Researcher: The target is a cyclophilin-like fold protein from Agathobaculum, possibly one domain of it: MLSKLMLTLLVCMGMTGCETPPATTDTATVPSVSDPSDVQPPEETAEGESTSDQTIVLEVNGTEIPVQWEENRAVEDLKALLADGALTIQMTAYGGFEQVGALPQTLTSDNTQITTEPGDIVLYNGNSIVLFYGSNTWSYTKLGHMTDFDEALTELLSADTVTVTLSLTE

The starting design is an 80-residue minibinder: DDEEYEKRMSKFISAAQEYIETRSEEAREELIEEAKEWLEAGKQMKDKAKFKRIAKNHKAQLKFDGLEDLKELMKLFDKV

Folding the sequences together gives this model.
């Protein structure tokens, strides 16, 4: 279990969440809690996986598309993947309802059966990002939704291929 | 009718996911059986055009996942 933890972190702040497995199994869930509200920065909880306020920016063929992103682990993994720079993905239309492209590594999935709508963005098999311009019912992890989806986007995304760039705002 | 269709579709999708992940013979047999049951329930649907579009999309999804070499499975979808 233990392994030396680790003071090692000296150097880095880079702390990672080296959290061993869950110590938690339970529970303590409700510790009362509330400090006086005016405290300094509250702790950042490991479970909160909330990241900084950075937002993922989606561009399709060079045009920025507004997206409402989910708040889940897959999106956080995607942000982490983008921390080293923008990612450009060549996407291919498939099935008449989606554009699919490979991610350079596998992200954490939380798959559920959903019926997608035009504008949905999902993770498939942990390793593919998918942008929908039609609908499919299958097992996916939702990443987000392109807001203001319209017929111009449908035409753009129904081409044989598109180039997607993902990046983080500063 | 609609309830049976939706139940069978959900079981088919789960069986496909399991086969994609495990590639076991048991998962293959279950996938083929659930596909038969779902497609049979779909033939009873009132909106047959919707069922055919969904079945076509699922066939495309199976091909994307590399399952087109399961000829018995593909033959079931070709009948729709």
């Amino acid at each position: 279990m233990l392994s030396k933890l680790m003071l090692t972190l000296l150097v880095c702040m880079g702390m990672t969440g080296c959290e061993t497995p869950p110590a938690t199994t339970d529970t303590a869930t409700v510790p009362s809690v509330s400090d006086p509200s005016d405290v300094q920065p509250p702790e950042e909880t490991a479970e909160g996986e909330s990241t900084s306020d950075q937002t993922i920016v989606l561009e399709v063929n060079g045009t920025e598309i507004p997206v409402q992103w989910e708040e889940n682990r897959a999106v956080e993994d995607l942000k982490a993947l983008l921390a080293d720079g923008a990612l450009t993905i060549q996407m291919t239309a498939y099935g008449g309802f989606e554009q699919v492209g490979a991610l350079p590594q596998t992200l954490t999935s939380d798959n559920t059966q959903i019926t997608t709508e035009p504008g949905d963005i999902v993770l498939y098999n942990g390793n593919s990002i998918v942008l929908f311009y039609g609908s499919n019912t299958w097992s996916y992890t939702k990443l987000g939704h392109m807001t203001d989806f319209d017929e111009a986007l449908t035409e753009l995304l129904s081409a044989d291929t598109v180039t997607v760039t993902l990046s983080l705002t500063e | 009718d609609d309830e049976e269709y939706e139940k069978r579709m959900s079981k088919f999708i789960s069986a496909a996911q399991e086969y994609i992940e495990t590639r076991s013979e048991e998962a293959r047999e279950e996938l083929i059986e659930e596909a038969k049951e779902w497609l049979e329930a779909g033939k009873q649907m009132k909106d047959k055009a919707k069922f055919k579009r969904i079945a076509k999309n699922h066939k495309a999804q199976l091909k994307f996942d590399g399952l087109e070499d399961l000829k018995e499975l593909m033959k079931l979808f070709d009948k729709v």

Where do they meet?

Modeller: All structures and outcomes here are computed, not measured. Binder helix 1 lies against target Q113 and T137 to S139. Helix 3 shares target T137 and W138 and reaches the aromatics Y94, F97 and Y124. Substitutions are always in the binder, and the baseline is the best design so far.

Researcher: Should I13V with F64R bind worse than the starting baseline?

Modeller: Yes, far worse by prediction. No reliable pose emerges. Originally, binder I13 rests on target Q113, T137 and W138, and binder F64 on target Y94, V100 and Y124. Shortening one and charging the other may weaken both patches.

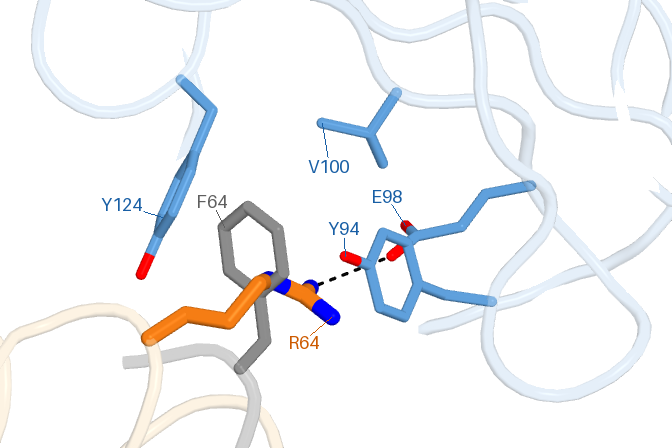
F64R beside target Y94, E98, V100 and Y124, with the old side chain gray, the new one orange and target residues blue. These views use one predicted model apiece and draw its polar contacts as dashes; only those that persist from model to model count as bonds in the text.

Researcher: Is Q61H with K63Q likely to make the binder stickier?

Modeller: No, likely much less sticky. Binder Q61 hydrogen-bonds to target Y124 and N136. Histidine still packs against Y124 and W138 and bonds to Y124 through its backbone, but loses N136, perhaps because its ring is poorly angled. Binder position 63 gives up only a faint touch on target Y94.

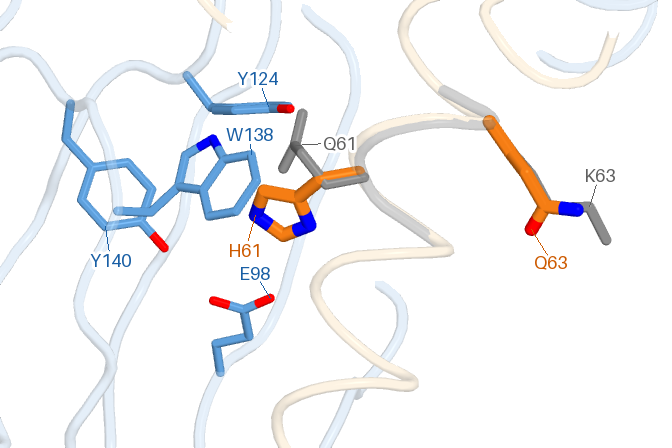
Q61H and K63Q near target Y124 and W138, with the old binder laid onto the new pose.

Researcher: What happens to affinity with Q17F and D65F?

Modeller: Predicted affinity falls sharply, and the placement is uncertain. Binder Q17 hydrogen-bonds to target S139, and binder D65 to target Y124 and N125. Phenylalanine side chains cannot make those bonds, a plausible cause.

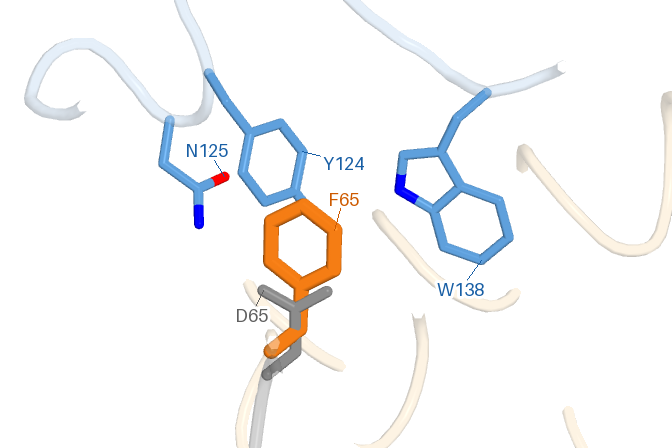
D65F laid onto the earlier pose, near target Y124, N125 and W138.

Researcher: Should N57Q with F64L bind worse than the baseline?

Modeller: Yes, it is predicted to be worse. Binder Q57 keeps its contacts with target F97 and S135 and adds a hydrogen bond to N136. But binder L64 retains only target Y94, losing the backbone bond to it and the packing on V100 and Y124. Leucine seems too small to span this patch.

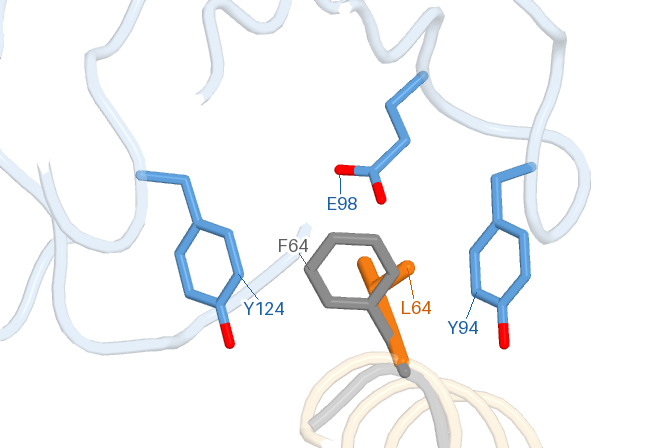
F64L near target Y94 and Y124, with the old binder laid onto the new pose.

Researcher: Is S10N with S14E likely to be stickier?

Modeller: No, likely far less sticky. Both binder serines hydrogen-bond to target Q113. N10 keeps only its backbone bond and some packing, while E14 hardly reaches Q113. Short hydroxyl side chains may fit this close approach better.

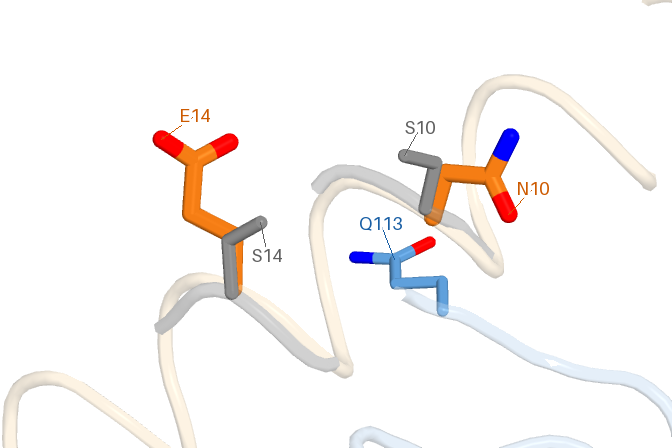
S10N and S14E beside target Q113.

Researcher: What does S10N with N57M do to affinity?

Modeller: Modelled affinity drops steeply, with no trustworthy pose. Binder S10's hydroxyl is gone again, and methionine cannot reproduce binder N57's hydrogen bond to the backbone of target S135. Either could matter.

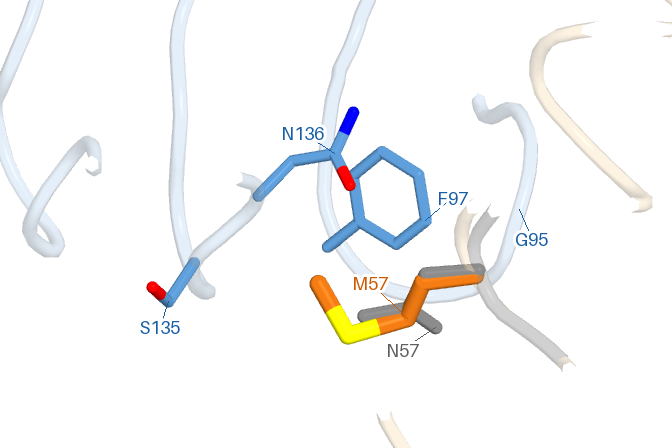
N57M laid onto the earlier pose, near target F97, S135 and N136.

Researcher: Should Q17E with H58Q bind worse than the baseline?

Modeller: No, it is predicted to bind better, and becomes the baseline. Binder E17 keeps the bond to target S139 and adds N111, as suits a carboxylate that accepts hydrogen bonds through both oxygens. Binder Q58, like the histidine, bonds to the target's T137 backbone and packs on W138. Elsewhere, binder A60 gains packing on target Y94, while binder Q61 and D65 lose hold of target Y124 and N125, respectively. The N111 bond may help, but neither substitution appears alone.

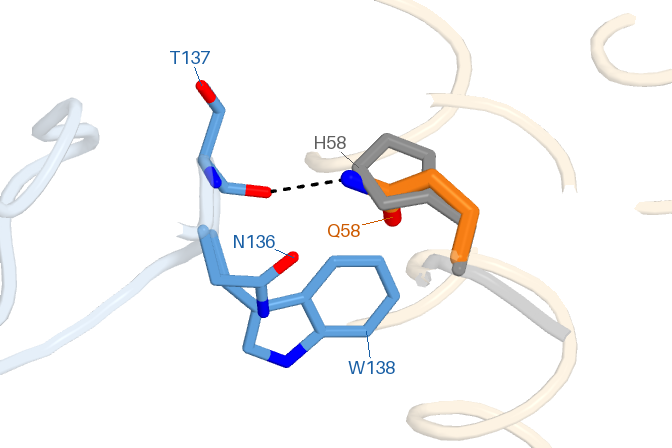
H58Q beside target N136, T137 and W138.

Researcher: On this baseline, is I13V with F64R likely to be stickier?

Modeller: No, likely much less sticky. Binder R64 keeps phenylalanine's contacts and even forms a salt bridge with target E98. However, binder V13 no longer reaches target T137, and binder F12 and E17 lose target W138 and N111, respectively. A looser helix 1 may outweigh the new charge pair.

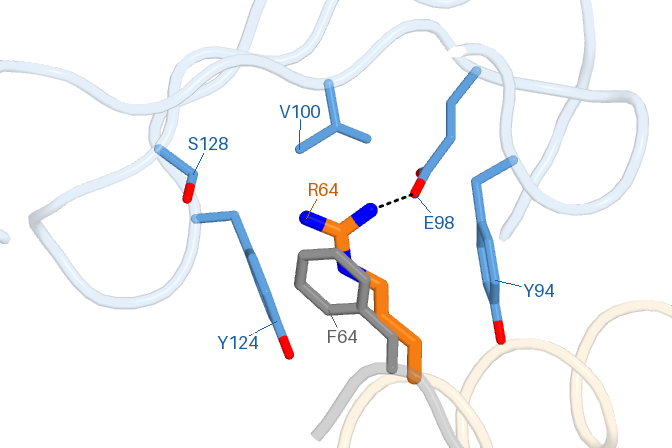
F64R among target Y94, E98, V100 and Y124.

Researcher: What happens to affinity with Q61N and F64R?

Modeller: Predicted affinity falls. Binder N61 keeps target N136 and W138 and adds a bond to the T137 backbone. Binder R64 pairs with target E98 and bonds to Y124 and Y140, but leaves V100. The same F12 and E17 contacts disappear with I13 intact, so arginine may be disturbing helix 1's fit.

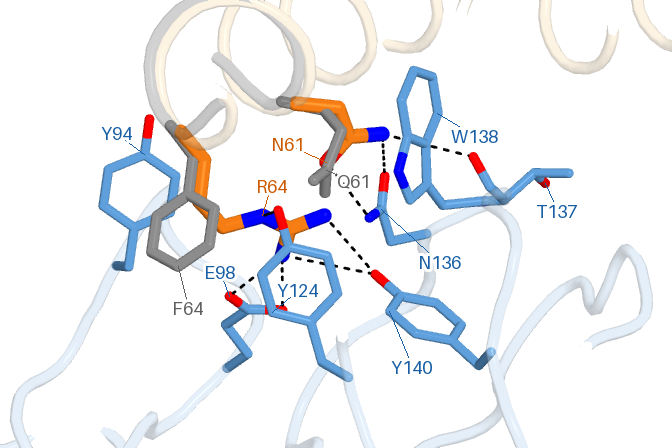
Q61N and F64R near target Y94, E98, Y124 and T137, with the old binder laid onto the new pose.

Researcher: Should M9F with Q61N bind worse than the baseline?

Modeller: No, the prediction is better, so both carry forward. Binder F9 lies on target T137 as methionine did, though binder F12 eases off target W138. The shorter amide of binder N61 again bonds to both target N136 and the T137 backbone. That casts suspicion on F64R in the previous mutant, without showing which substitution helps here.

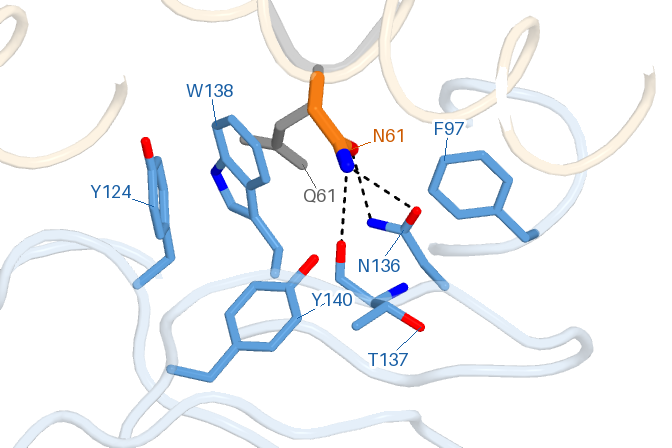
Q61N beside target N136, T137 and W138.

Researcher: Is F12L with I20V likely to be stickier?

Modeller: No, likely far less sticky, with no dependable pose. Binder F12 only grazes target W138, and binder I20 grazes target Y124 and W138, so these contacts do not explain it. Smaller side chains might weaken the binder's own packing.

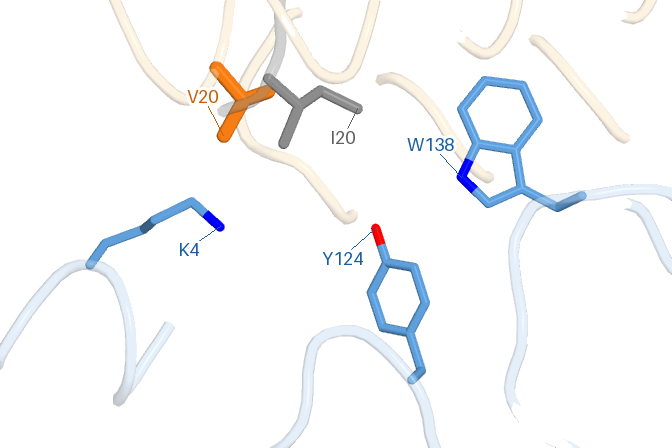
I20V near target Y124 and W138.

Researcher: How does affinity respond to S10A with E17K?

Modeller: Computed affinity falls sharply. Binder A10 loses its bonds to target Q113, as does binder S14, and binder I13 slips off target T137. Binder K17 merely leans on target S139, bonding to neither it nor N111. Lysine cannot accept hydrogen bonds as glutamate does, and new packing on target W138 apparently cannot compensate.

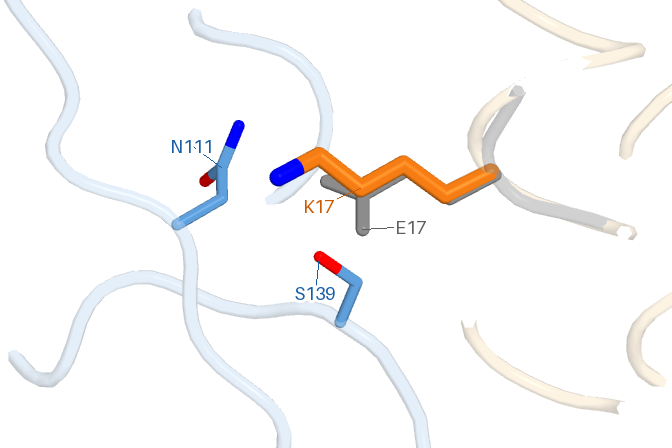
E17K near target N111 and S139, with the old binder laid onto the new pose.

Researcher: Should A16I with I20W bind worse than the baseline?

Modeller: Yes, far worse in the prediction, and the pose is unresolved. Binder A16 already sits against target W138, with binder I20 nearby. Enlarging both may crowd that ring.

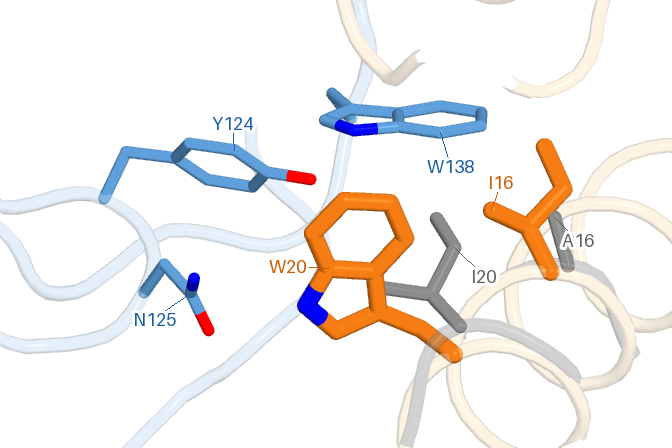
A16I and I20W laid onto the earlier pose, near target Y124 and W138.

Researcher: Is I13V with I20K likely to be stickier?

Modeller: No, likely much less sticky, without a convincing pose. Valine trims binder I13 where it meets target Q113, T137 and W138, while lysine brings charge near target Y124 and W138. Every I13V mutant fares badly, though always with a second substitution.

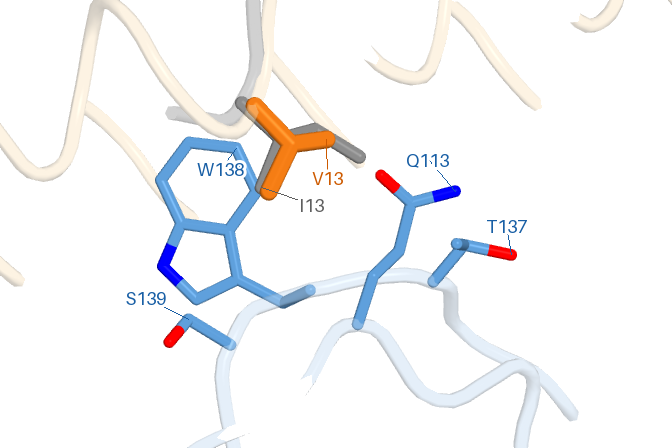
I13V beside target Q113, T137 and W138.

Researcher: What happens to affinity with F9Y and N61A?

Modeller: Predicted affinity drops steeply, and no pose is reliable. Alanine removes the binder amide that bonds to target N136 and T137, which seems the likelier cause, although tyrosine's added hydroxyl near target T137 could contribute.

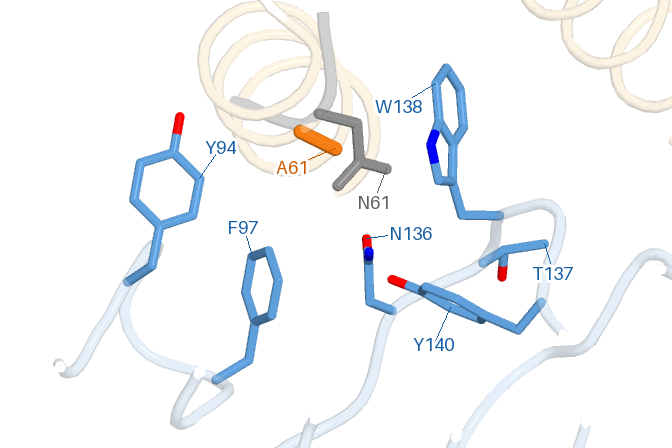
N61A laid onto the earlier pose, near target N136, T137 and W138.

Researcher: Should L62M with D65M bind worse than the baseline?

Modeller: Yes, it is predicted to be far worse. Both methionines gain packing on target W138, but binder position 65 loses its hydrogen bond to target Y124. Binder A60 also leaves target Y94, and binder N61 loses target N136, though binder Q58 picks it up. The extra nonpolar contact seems to come at the cost of helix 3's seating.

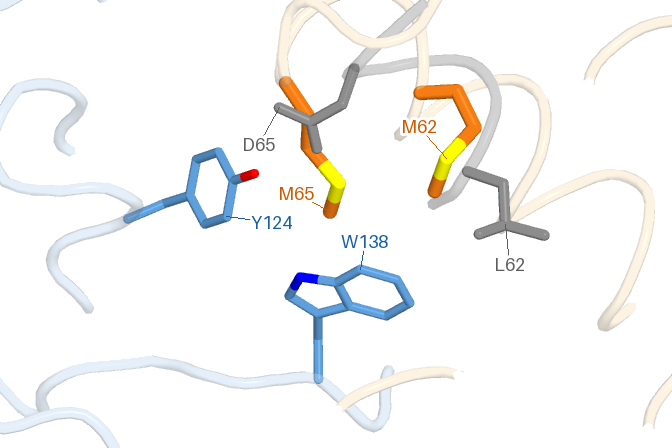
L62M and D65M beside target Y124 and W138.

Researcher: Which design is best overall?

Modeller: The one carrying M9F, Q17E, H58Q and Q61N, predicted to bind far better than the start, with a confident interface: DDEEYEKRFSKFISAAEEYIETRSEEAREELIEEAKEWLEAGKQMKDKAKFKRIAKNQKANLKFDGLEDLKELMKLFDKV

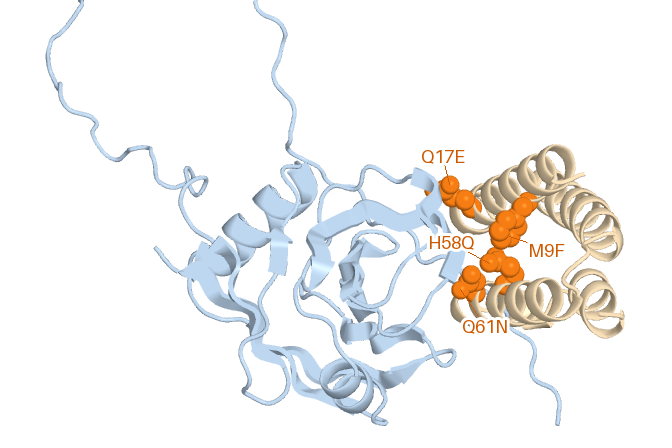
The final complex, with the target pale blue, the binder pale orange and the changed side chains as orange spheres.

Researcher: What does this target want from a binder?

Modeller: Because substitutions come in pairs, preferences at single positions are inferences. On binder helix 1, the predictions favor serines at 10 and 14 for target Q113, and glutamate at 17 for target N111 and S139. Nonpolar binder F9, I13 and a small A16 cover target T137 and W138.

On helix 3, they favor amides at 57, 58 and 61, bonding along target S135 to T137. Binder A60 rests on target Y94, binder F64 spans target Y94, V100 and Y124, and binder D65 bonds to Y124.

They disfavor replacing hydrogen-bonding side chains with nonpolar ones, crowding target W138, shrinking binder 12, 13 or 64, and placing positive charge at binder 17, 20 or 64.